# Antibody substitutions against a DUF7668 domain-containing protein

The target is a DUF7668 domain-containing protein from Propionibacterium acidifaciens.

Target sequence: MIRNENLPSSLVSSIQRIIDLIVEHNWAELSKDAPNSRVQWADMERELNSYGEDYATLPDDFIEKTHFGRLTSGGYWIDCPLWVVGHKTSDLEVQMEAFQKDSDAKWDIQIDDIRVP

Starting antibody Fv, numbered sequentially along each chain: VH: QVQLVQSGGEVKKPGASVKVSCKASGYTLTNSFMSWVRQAPGQGLEWMGWILAVYDITKYAQKVQGRVSMTIDTHTSTANMELRSLRSDDTAVYYCAKAFVFLAGGKYYPQIKVWGQGTTVTVSS VL: DVVMTQSPLSLPVTLGQPASISCRSSQSLLHSNGNNLLSWFQQRPGQSPRRLIYKGSIRASGVPDRFSGSGSGTDFTLKISRVEAEDVGVYYCMQSFQEPQTFGGGTKVEIK

Predicted complex (target, then binder):
Amino acid sequence: MIRNENLPSSLVSSIQRIIDLIVEHNWAELSKDAPNSRVQWADMERELNSYGEDYATLPDDFIEKTHFGRLTSGGYWIDCPLWVVGHKTSDLEVQMEAFQKDSDAKWDIQIDDIRVP
Amino acid sequence: QVQLVQSGGEVKKPGASVKVSCKASGYTLTNSFMSWVRQAPGQGLEWMGWILAVYDITKYAQKVQGRVSMTIDTHTSTANMELRSLRSDDTAVYYCAKAFVFLAGGKYYPQIKVWGQGTTVTVSS
Amino acid sequence: DVVMTQSPLSLPVTLGQPASISCRSSQSLLHSNGNNLLSWFQQRPGQSPRRLIYKGSIRASGVPDRFSGSGSGTDFTLKISRVEAEDVGVYYCMQSFQEPQTFGGGTKVEIK
């Protein structure tokens, strides 16, 4: 399916950083980088461990398997699957929202959930 | 949380073989890199190689190439390292270490994250 | 092979004082994507190594905030802001930029 809109490159980079911290279970850095997240880190830990998968960092082309759209509030919703070795997505997805006060501001990424859709 | 539990220590004669096992709890090892590192008495750490089971890919350090075999049994979540034709300078603590993977530019960069408790192998005549 | 050089080899420190350990690589560990493929490990006496820092500067989960990593490319530093008794041990840097993956020679931290 061809999309009419791509995510800004600065948002793509921010998503990569957030996902890399998630798969490393680095909750301390996530508390700094995604402080407005709705999810509890203990719940994230439990969900990540429940499937017995070893999740990898995002490949360079991860956006091709990511679903996203605009929010009426002016940000983005993002459903980003986690990846495993072999350039393959897992069934597990991270659901996020992203907001920016202006075009030069750092993205405020808020993790809402991690689940199998 | 990944926990790696290794087999017990062994005493071997020169020329023998040793097999060190490493069991991962709570994870399958299919899509994981398992690294092996050794430490001779009073010495630093020496990388021996890694294995990725899903593609049957191994990389071995030149120093042990030809004498080492690394395997993963995904049904039991157990990695094994066999070192053959043992010499006295193979006396060391052998560690398995589960690696986290960065994918960049189409290449894997295994980063050691979690270490087993170590297995002492003593080679003496 | 990438050669990793640590200094000092031995570092006696008074409790509560800072400690600084240097690691230098024979070639850049900075990937074109901006990541430094350098890790720091702590090995307490009689124990297996434990990861402290990855990507040159990111503190691993569960590691106290008195540990920090800095540097890029060929020069990296591990700092302990205030040394505690439990910090005694040998510290290793390791590059994962290319095989064979290689460690520094280690820095032994002791309380004096």

All structures and binding outcomes described here are computed predictions, and none has been measured.

## Heavy-chain Phe33Ala

Heavy-chain Phe33, in CDR-H1, packs against Val85 in a target loop. Replacing it with alanine is predicted to be harmful, and the starting design remains the current lead. The variant yields no reliable model of the complex, though a methyl group is probably too small to cover the valine as the ring does.

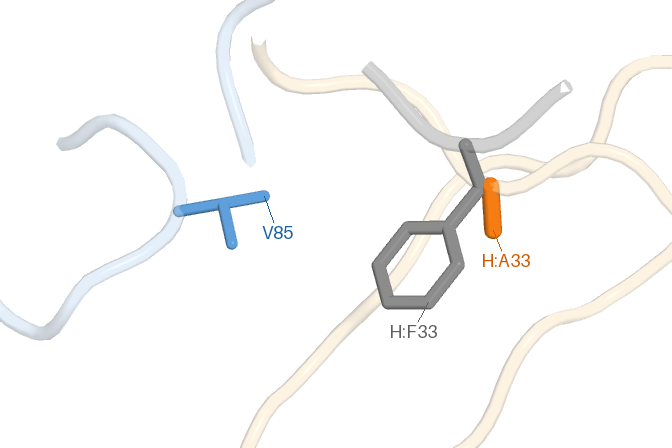
Heavy-chain Phe33Ala beside target Val85, with the old side chain in gray, the new one in orange and the target in blue. Throughout, dashed lines are the polar contacts of just the one model drawn; some don't hold up in repeat predictions, and the text doesn't count them.

## Light-chain Tyr54Phe

Light-chain Tyr54, a framework residue, rests on target Glu24 and hydrogen-bonds to target Asn26. The phenylalanine variant is inferior by the score and is dropped. Its placement on the target is uncertain, but since only a hydroxyl is removed, the bond to Asn26 is the likely loss.

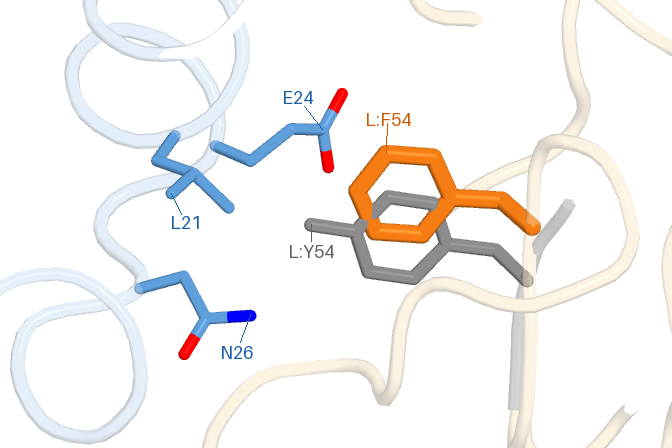
Light-chain Tyr54Phe with target Leu21, Glu24 and Asn26.

## Heavy-chain Val101Leu/Phe102Leu and light-chain Ser61Asn

In CDR-H3, heavy-chain Val101 pairs its backbone with that of target Thr57 and touches target Val85, while Phe102 lies against Thr57. Light-chain Ser61, in CDR-L2, only grazes target His25 and Asn26. Together the substitutions are predicted to be harmful and are discarded. No dependable binding mode emerges, and the effect cannot be assigned to any one of them.

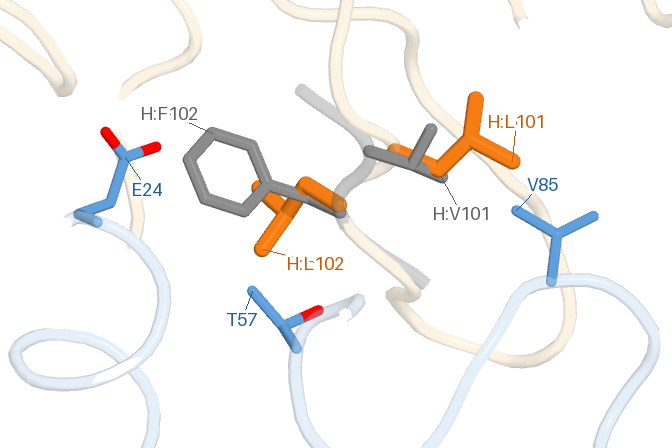
Heavy-chain Val101Leu/Phe102Leu, overlaid on the earlier design's pose, with target Glu24, Thr57 and Val85.

## Heavy-chain Phe100Ile

Heavy-chain Phe100, in CDR-H3, sits between Val23 and Glu24 of a target helix and Thr57 of a target loop. The isoleucine variant is far superior by the score and becomes the current lead.

Ile100 keeps the packing on Val23 and Glu24 but leaves Thr57. Elsewhere, heavy-chain Lys113 gains a hydrogen bond to the Glu24 backbone, and heavy-chain Leu52 loses contact with target Val85. These shifts alone do not explain so large a gain; a compact hydrophobic side chain may let CDR-H3 settle more easily than a bulky ring does.

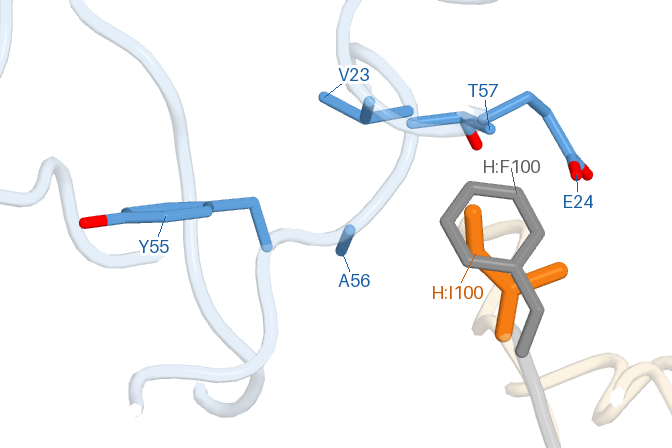
Heavy-chain Phe100Ile among target Val23, Glu24, Tyr55, Ala56 and Thr57.

## Heavy-chain Tyr55Glu

Heavy-chain Tyr55, in CDR-H2, leans on target Gly86. Glutamate here is predicted to be helpful, and it joins Ile100 in the current lead. Glu55 makes no persistent contact with the target, although heavy-chain Tyr27 gains packing on target Glu53. The ring is evidently dispensable. A long-range attraction to target Lys88 is conceivable, but no salt bridge supports that explanation.

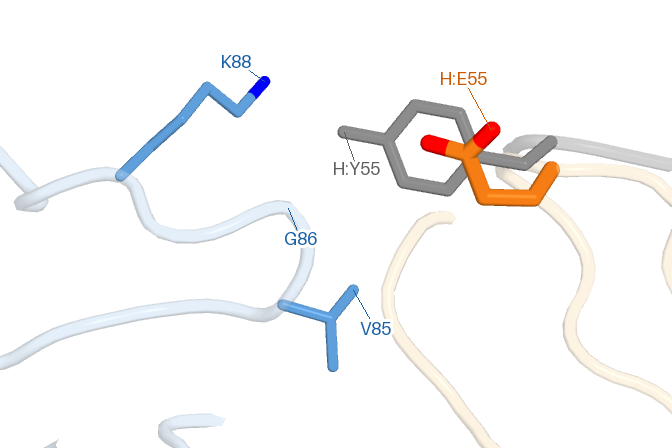
Heavy-chain Tyr55Glu near target Val85, Gly86 and Lys88.

## Heavy-chain Gly105Ser/Lys113Arg and light-chain Tyr54Arg

The backbone of heavy-chain Gly105 hydrogen-bonds to target Asp60, and heavy-chain Lys113 holds target Glu24 by a salt bridge and a bond to its backbone. Light-chain Tyr54 contacts target Glu24 and Asn26. By the score, the triple variant is inferior, so the current lead stands.

Ser105 preserves the Asp60 bond, and Arg113 preserves the salt bridge while moving its hydrogen bond to the target Val23 backbone. Arg54 forms salt bridges with target Asp20 and Glu24 but gives up Asn26. Light-chain Ser61 gains a bond to the target His25 backbone, and heavy-chain Leu103 leaves target Ala56. No substitution is isolated, but the new ion pairs may add little because both acids already have partners.

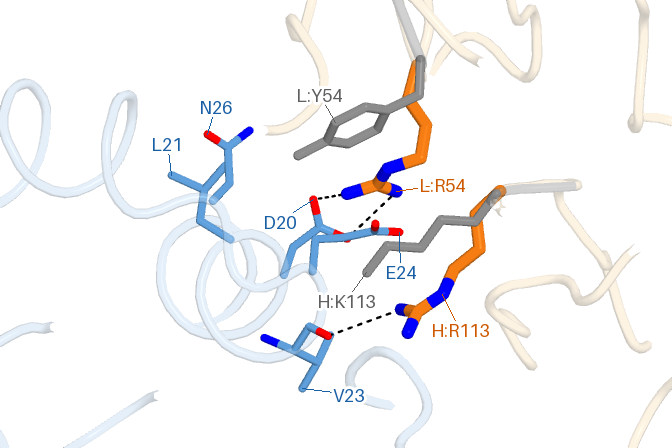
Light-chain Tyr54Arg and heavy-chain Lys113Arg with target Asp20, Leu21, Val23, Glu24 and Asn26.

## Heavy-chain Leu52Ile/Val101Thr/Leu103Tyr

In the current lead, heavy-chain Leu52 touches target Val85, Val101 packs on target Ala56 and Val85, and Leu103 packs on target Ala56 and Pro59. Both Val101 and Leu103 bond to target Thr57 through their backbones. The combination is superior by the score, and all three substitutions are carried forward.

Ile52 stays on Val85, and Thr101 keeps the Thr57 bonds without the valine's packing. Tyr103 trades the leucine's contacts for packing on target His87 and a backbone-to-backbone bond with target Asp60. Heavy-chain Ile100 now reaches Thr57 and Ala104 meets Asp60, while Lys113 loses its bond to the target Glu24 backbone. A closer fit of CDR-H3 along the target loop may explain the gain, which belongs to the set as a whole.

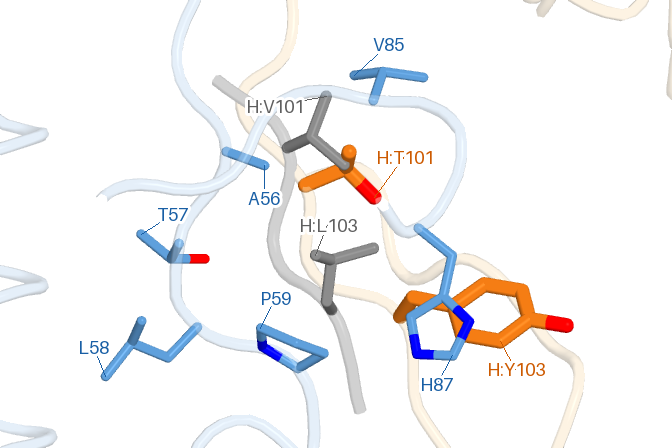
Heavy-chain Val101Thr/Leu103Tyr with target Ala56, Thr57, Leu58, Pro59, Val85 and His87.

## Light-chain Tyr54Phe in the new background

Light-chain Tyr54 still packs on target Glu24 and bonds to target Asn26. Removing its hydroxyl is again predicted to be harmful, and tyrosine stays. This time the contacts can be read: Phe54 remains on Glu24 but loses the Asn26 bond, and heavy-chain Ile100 slips off Glu24. Light-chain Ser61 gains packing on Asn26 and light-chain Asp65 pairs with target Lys32, apparently without making up the loss.

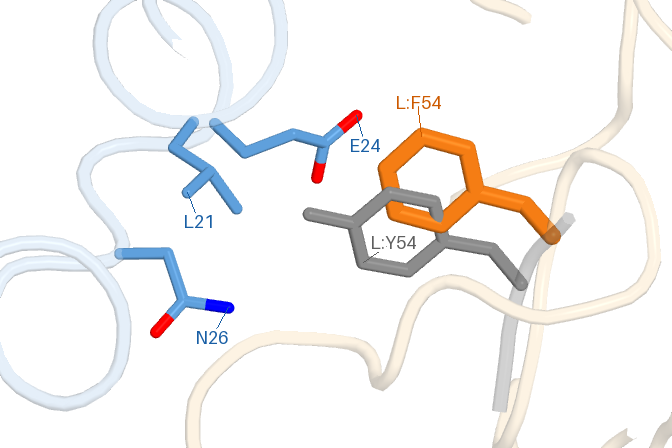
Light-chain Tyr54Phe beside target Leu21, Glu24 and Asn26.

## Heavy-chain Asn31Asp

Heavy-chain Asn31, in CDR-H1, only brushes target Glu53, Asp54, Val84 and Val85. Aspartate is predicted to be harmless but brings no gain, so it is not adopted. It places a negative charge near Glu53, a repulsion that water probably screens at this loosely engaged position.

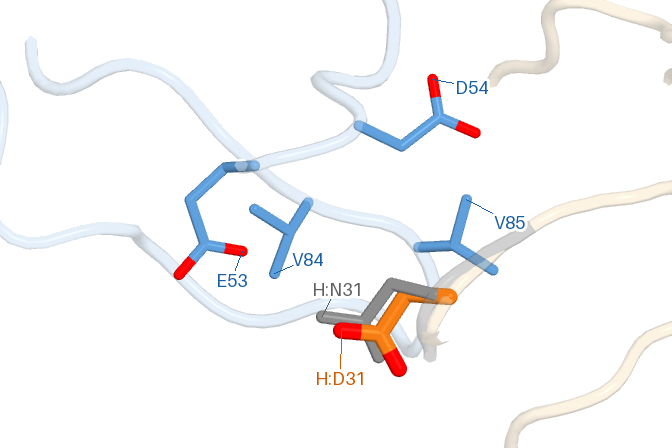
Heavy-chain Asn31Asp near target Glu53, Asp54, Val84 and Val85.

## Heavy-chain Asn31Arg

Arginine puts a long, positive side chain at the same lightly contacting position. The variant is level with the current lead by the score, and asparagine is retained. Arg31 packs on target Val84 and Val85 and bonds to the Val85 backbone, but it also approaches the like charge of target Lys88. These effects may cancel, or the position may simply matter little.

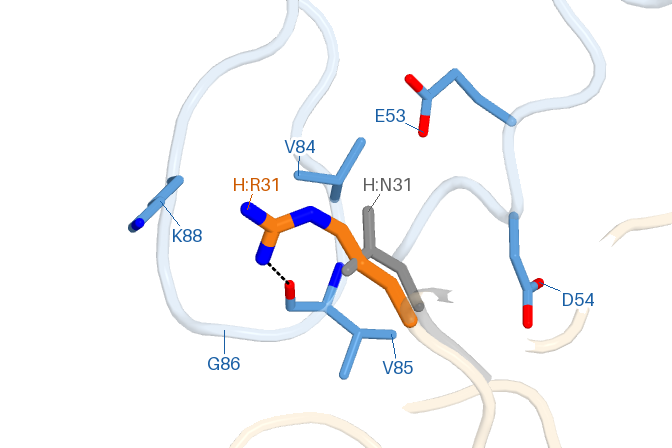
Heavy-chain Asn31Arg with target Glu53, Asp54, Val84, Val85, Gly86 and Lys88.

## Heavy-chain Lys113Tyr

Heavy-chain Lys113, in CDR-H3, packs on target Glu24 and forms a salt bridge with it. The change to tyrosine is predicted to be harmless, with no advantage to carry forward. Tyr113 has no stable target contact, so the salt bridge appears expendable, perhaps because light-chain Arg51 also pairs with Glu24.

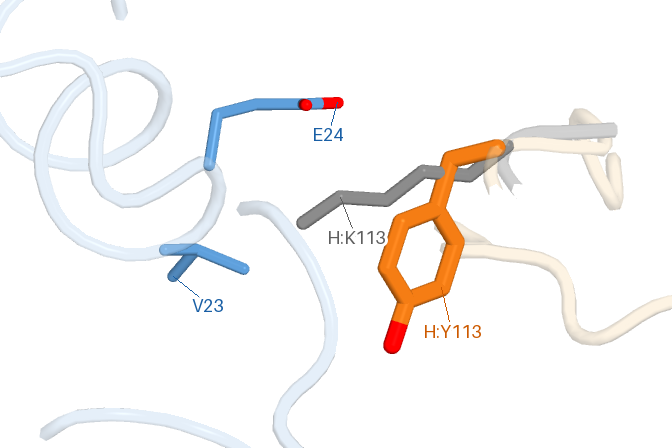
Heavy-chain Lys113Tyr beside target Val23 and Glu24.

## Heavy-chain Phe102Pro

Heavy-chain Phe102 lays its ring against target Thr57. Proline is predicted to be severely harmful and is rejected. Pro102 scarcely reaches Thr57, and heavy-chain Thr101 loses its backbone pairing with that residue. Heavy-chain Phe33 and Tyr108 both leave target Val85, while Tyr103 gains packing on target Pro59. Losing the ring and constraining the backbone probably distort CDR-H3, spreading the damage beyond one position.

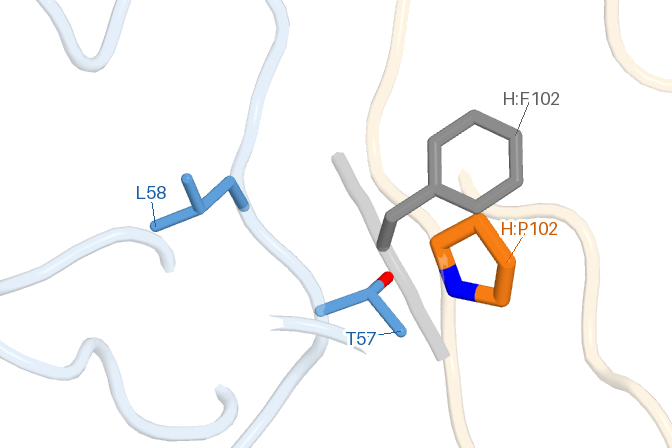
Heavy-chain Phe102Pro with target Thr57 and Leu58.

## Light-chain Asn35Tyr

Light-chain Asn35, in CDR-L1, hydrogen-bonds to Gln16 on the target helix. By the score, tyrosine is equivalent, and the current lead is unchanged. Tyr35 packs on target Gln16 and Asp20 and bonds to Asp20 instead. It seems to exchange one polar contact for another of similar worth, with little return from the added packing.

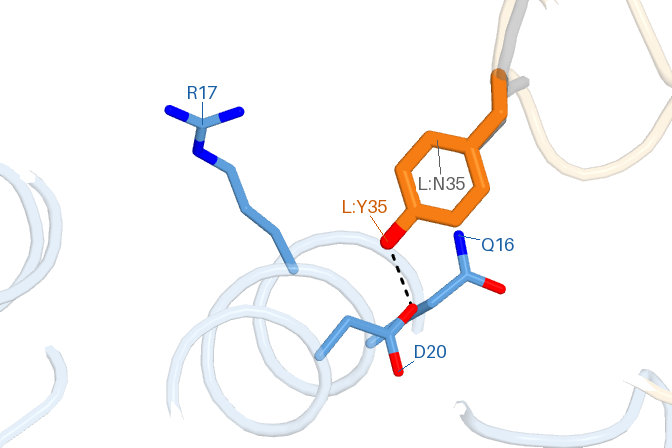
Light-chain Asn35Tyr with target Gln16, Arg17 and Asp20.

## Light-chain Tyr54Leu

Leucine replaces both the ring and the hydroxyl with which light-chain Tyr54 engages target Glu24 and Asn26. This variant is inferior by the score and is set aside. Leu54 still packs on Glu24, and light-chain Ser61 moves against Asn26, but the hydrogen bond is gone. Every replacement tried here removes the hydroxyl, suggesting that packing on Glu24 is insufficient without the bond to Asn26.

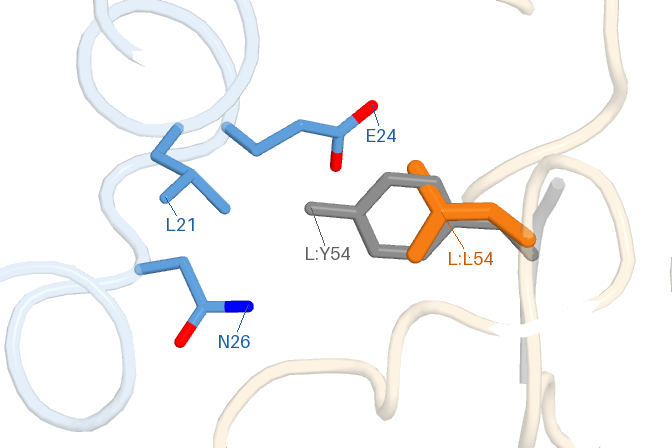
Light-chain Tyr54Leu with target Leu21, Glu24 and Asn26.

## Light-chain Arg59Glu

Light-chain Arg59, in CDR-L2, bonds through its backbone to target Asn26, and its positive charge lies near target Lys32. Reversing the charge is predicted to be harmless, though no improvement, and arginine is kept. Glu59 retains the backbone bond and removes the repulsion without forming a salt bridge. Heavy-chain Lys113 regains its bond to the target Glu24 backbone, while heavy-chain Tyr108 leaves target Val85. The useful contact at position 59 appears independent of the side chain.

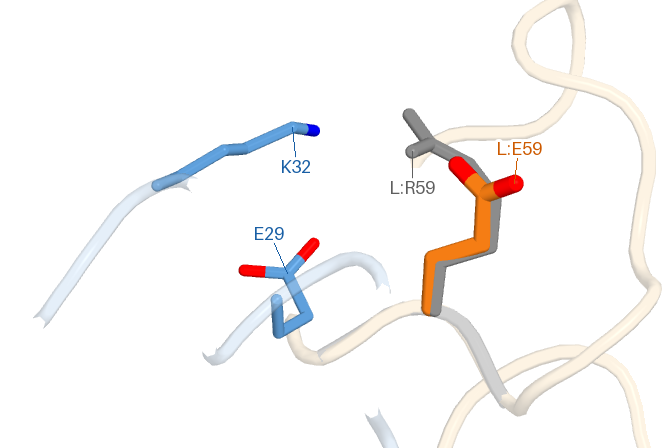
Light-chain Arg59Glu near target Glu29 and Lys32.

## Heavy-chain Phe102Ile

Isoleucine puts a branched aliphatic group where heavy-chain Phe102 meets target Thr57. The variant is far inferior by the score, so phenylalanine remains. Ile102 still touches Thr57, but heavy-chain Ile100 no longer does, and heavy-chain Tyr103 and Ala104 lose their contacts with target Asp60. Heavy-chain Lys113 recovers its bond to the target Glu24 backbone. As with proline, the neighbours suffer, which suggests that Phe102 supports the shape of CDR-H3.

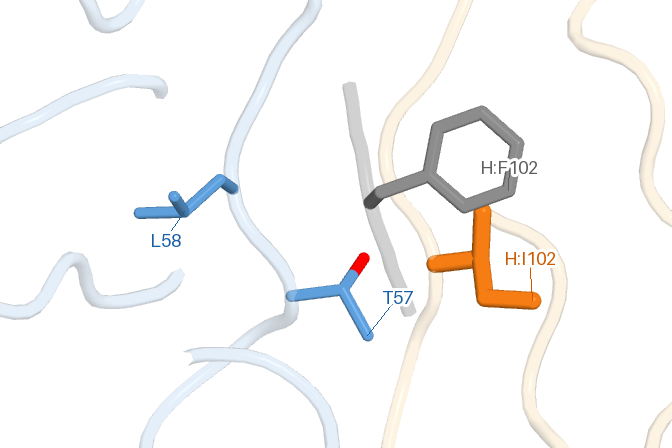
Heavy-chain Phe102Ile beside target Thr57 and Leu58.

## Heavy-chain Phe33Trp/Ile100Gln and light-chain Arg59His

Heavy-chain Phe33 covers target Val85, heavy-chain Ile100 packs on target Val23, Glu24 and Thr57, and light-chain Arg59 bonds to target Asn26 through its backbone. This set is predicted to be harmful and is not kept.

Trp33 makes only glancing contact with target Asp54 and Val85. Gln100 stays on Glu24 and bonds to the target Tyr55 backbone but abandons Val23 and Thr57, while His59 keeps the Asn26 bond. Heavy-chain Tyr103 and Ala104 leave target Asp60, with Tyr103 shifting to Thr57 and Pro59, and heavy-chain Thr101 meets target Ala56. Poorer hydrophobic packing is a plausible cause, though the individual effects cannot be separated.

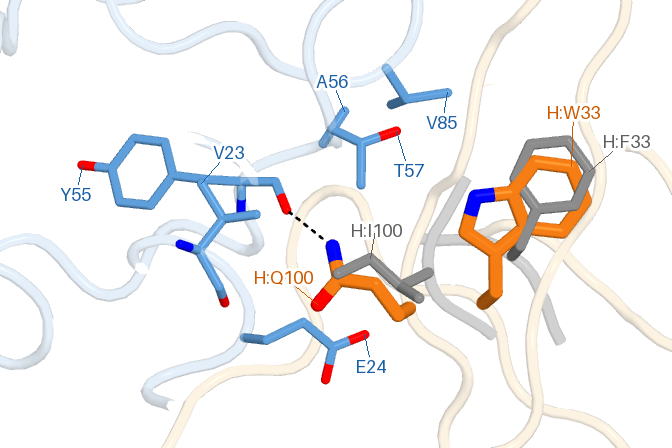
Heavy-chain Phe33Trp/Ile100Gln with target Val23, Glu24, Tyr55, Ala56, Thr57 and Val85.

## The final design and what the target favors

The best design carries heavy-chain Leu52Ile/Tyr55Glu/Phe100Ile/Val101Thr/Leu103Tyr and the original light chain. It is far superior to the start by the score, and its interface is predicted with confidence.

Final sequence: VH: QVQLVQSGGEVKKPGASVKVSCKASGYTLTNSFMSWVRQAPGQGLEWMGWIIAVEDITKYAQKVQGRVSMTIDTHTSTANMELRSLRSDDTAVYYCAKAITFYAGGKYYPQIKVWGQGTTVTVSS VL: DVVMTQSPLSLPVTLGQPASISCRSSQSLLHSNGNNLLSWFQQRPGQSPRRLIYKGSIRASGVPDRFSGSGSGTDFTLKISRVEAEDVGVYYCMQSFQEPQTFGGGTKVEIK

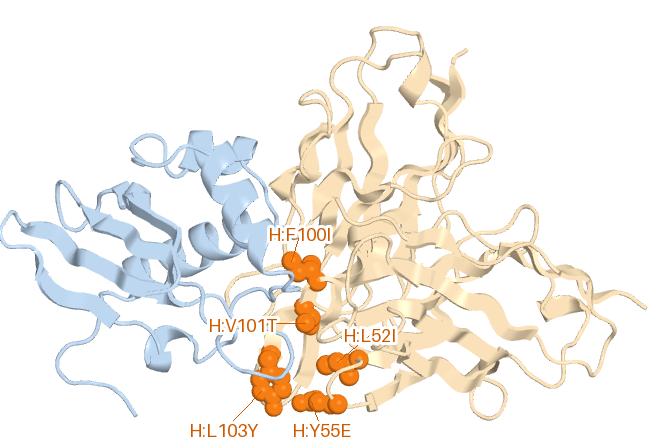
The final complex, with the target in pale blue, the antibody in pale orange and the side chains that differ from the start as orange spheres.

The predictions favor a CDR-H3 whose backbone bonds to target Thr57 and Asp60. Heavy-chain position 100 does best with compact, hydrophobic isoleucine against target Val23, Glu24 and Thr57, and position 102 with phenylalanine. Heavy-chain Thr101 and Tyr103, the latter reaching target His87, are favored as a set with Ile52. Target Val85 is covered by heavy-chain Phe33, Ile52 and Tyr108, and heavy-chain position 55 does better with glutamate than with tyrosine.

On the light chain, the predictions favor Tyr54, whose ring and hydroxyl engage target Glu24 and Asn26 together. Light-chain Arg51 and Lys55 and heavy-chain Lys98 pair with target Glu24, Asp20 and Asp54, respectively, although none was varied. Heavy-chain positions 31 and 113 and light-chain positions 35 and 59 tolerate the single substitutions tried without benefiting from them.

The changes to avoid, on these predictions, are proline or isoleucine at heavy-chain 102, alanine at heavy-chain 33 and loss of the light-chain Tyr54 hydroxyl. Extra contacts or charge pairs seem a poor trade when they disturb the fit of CDR-H3 or cost the bond to target Asn26.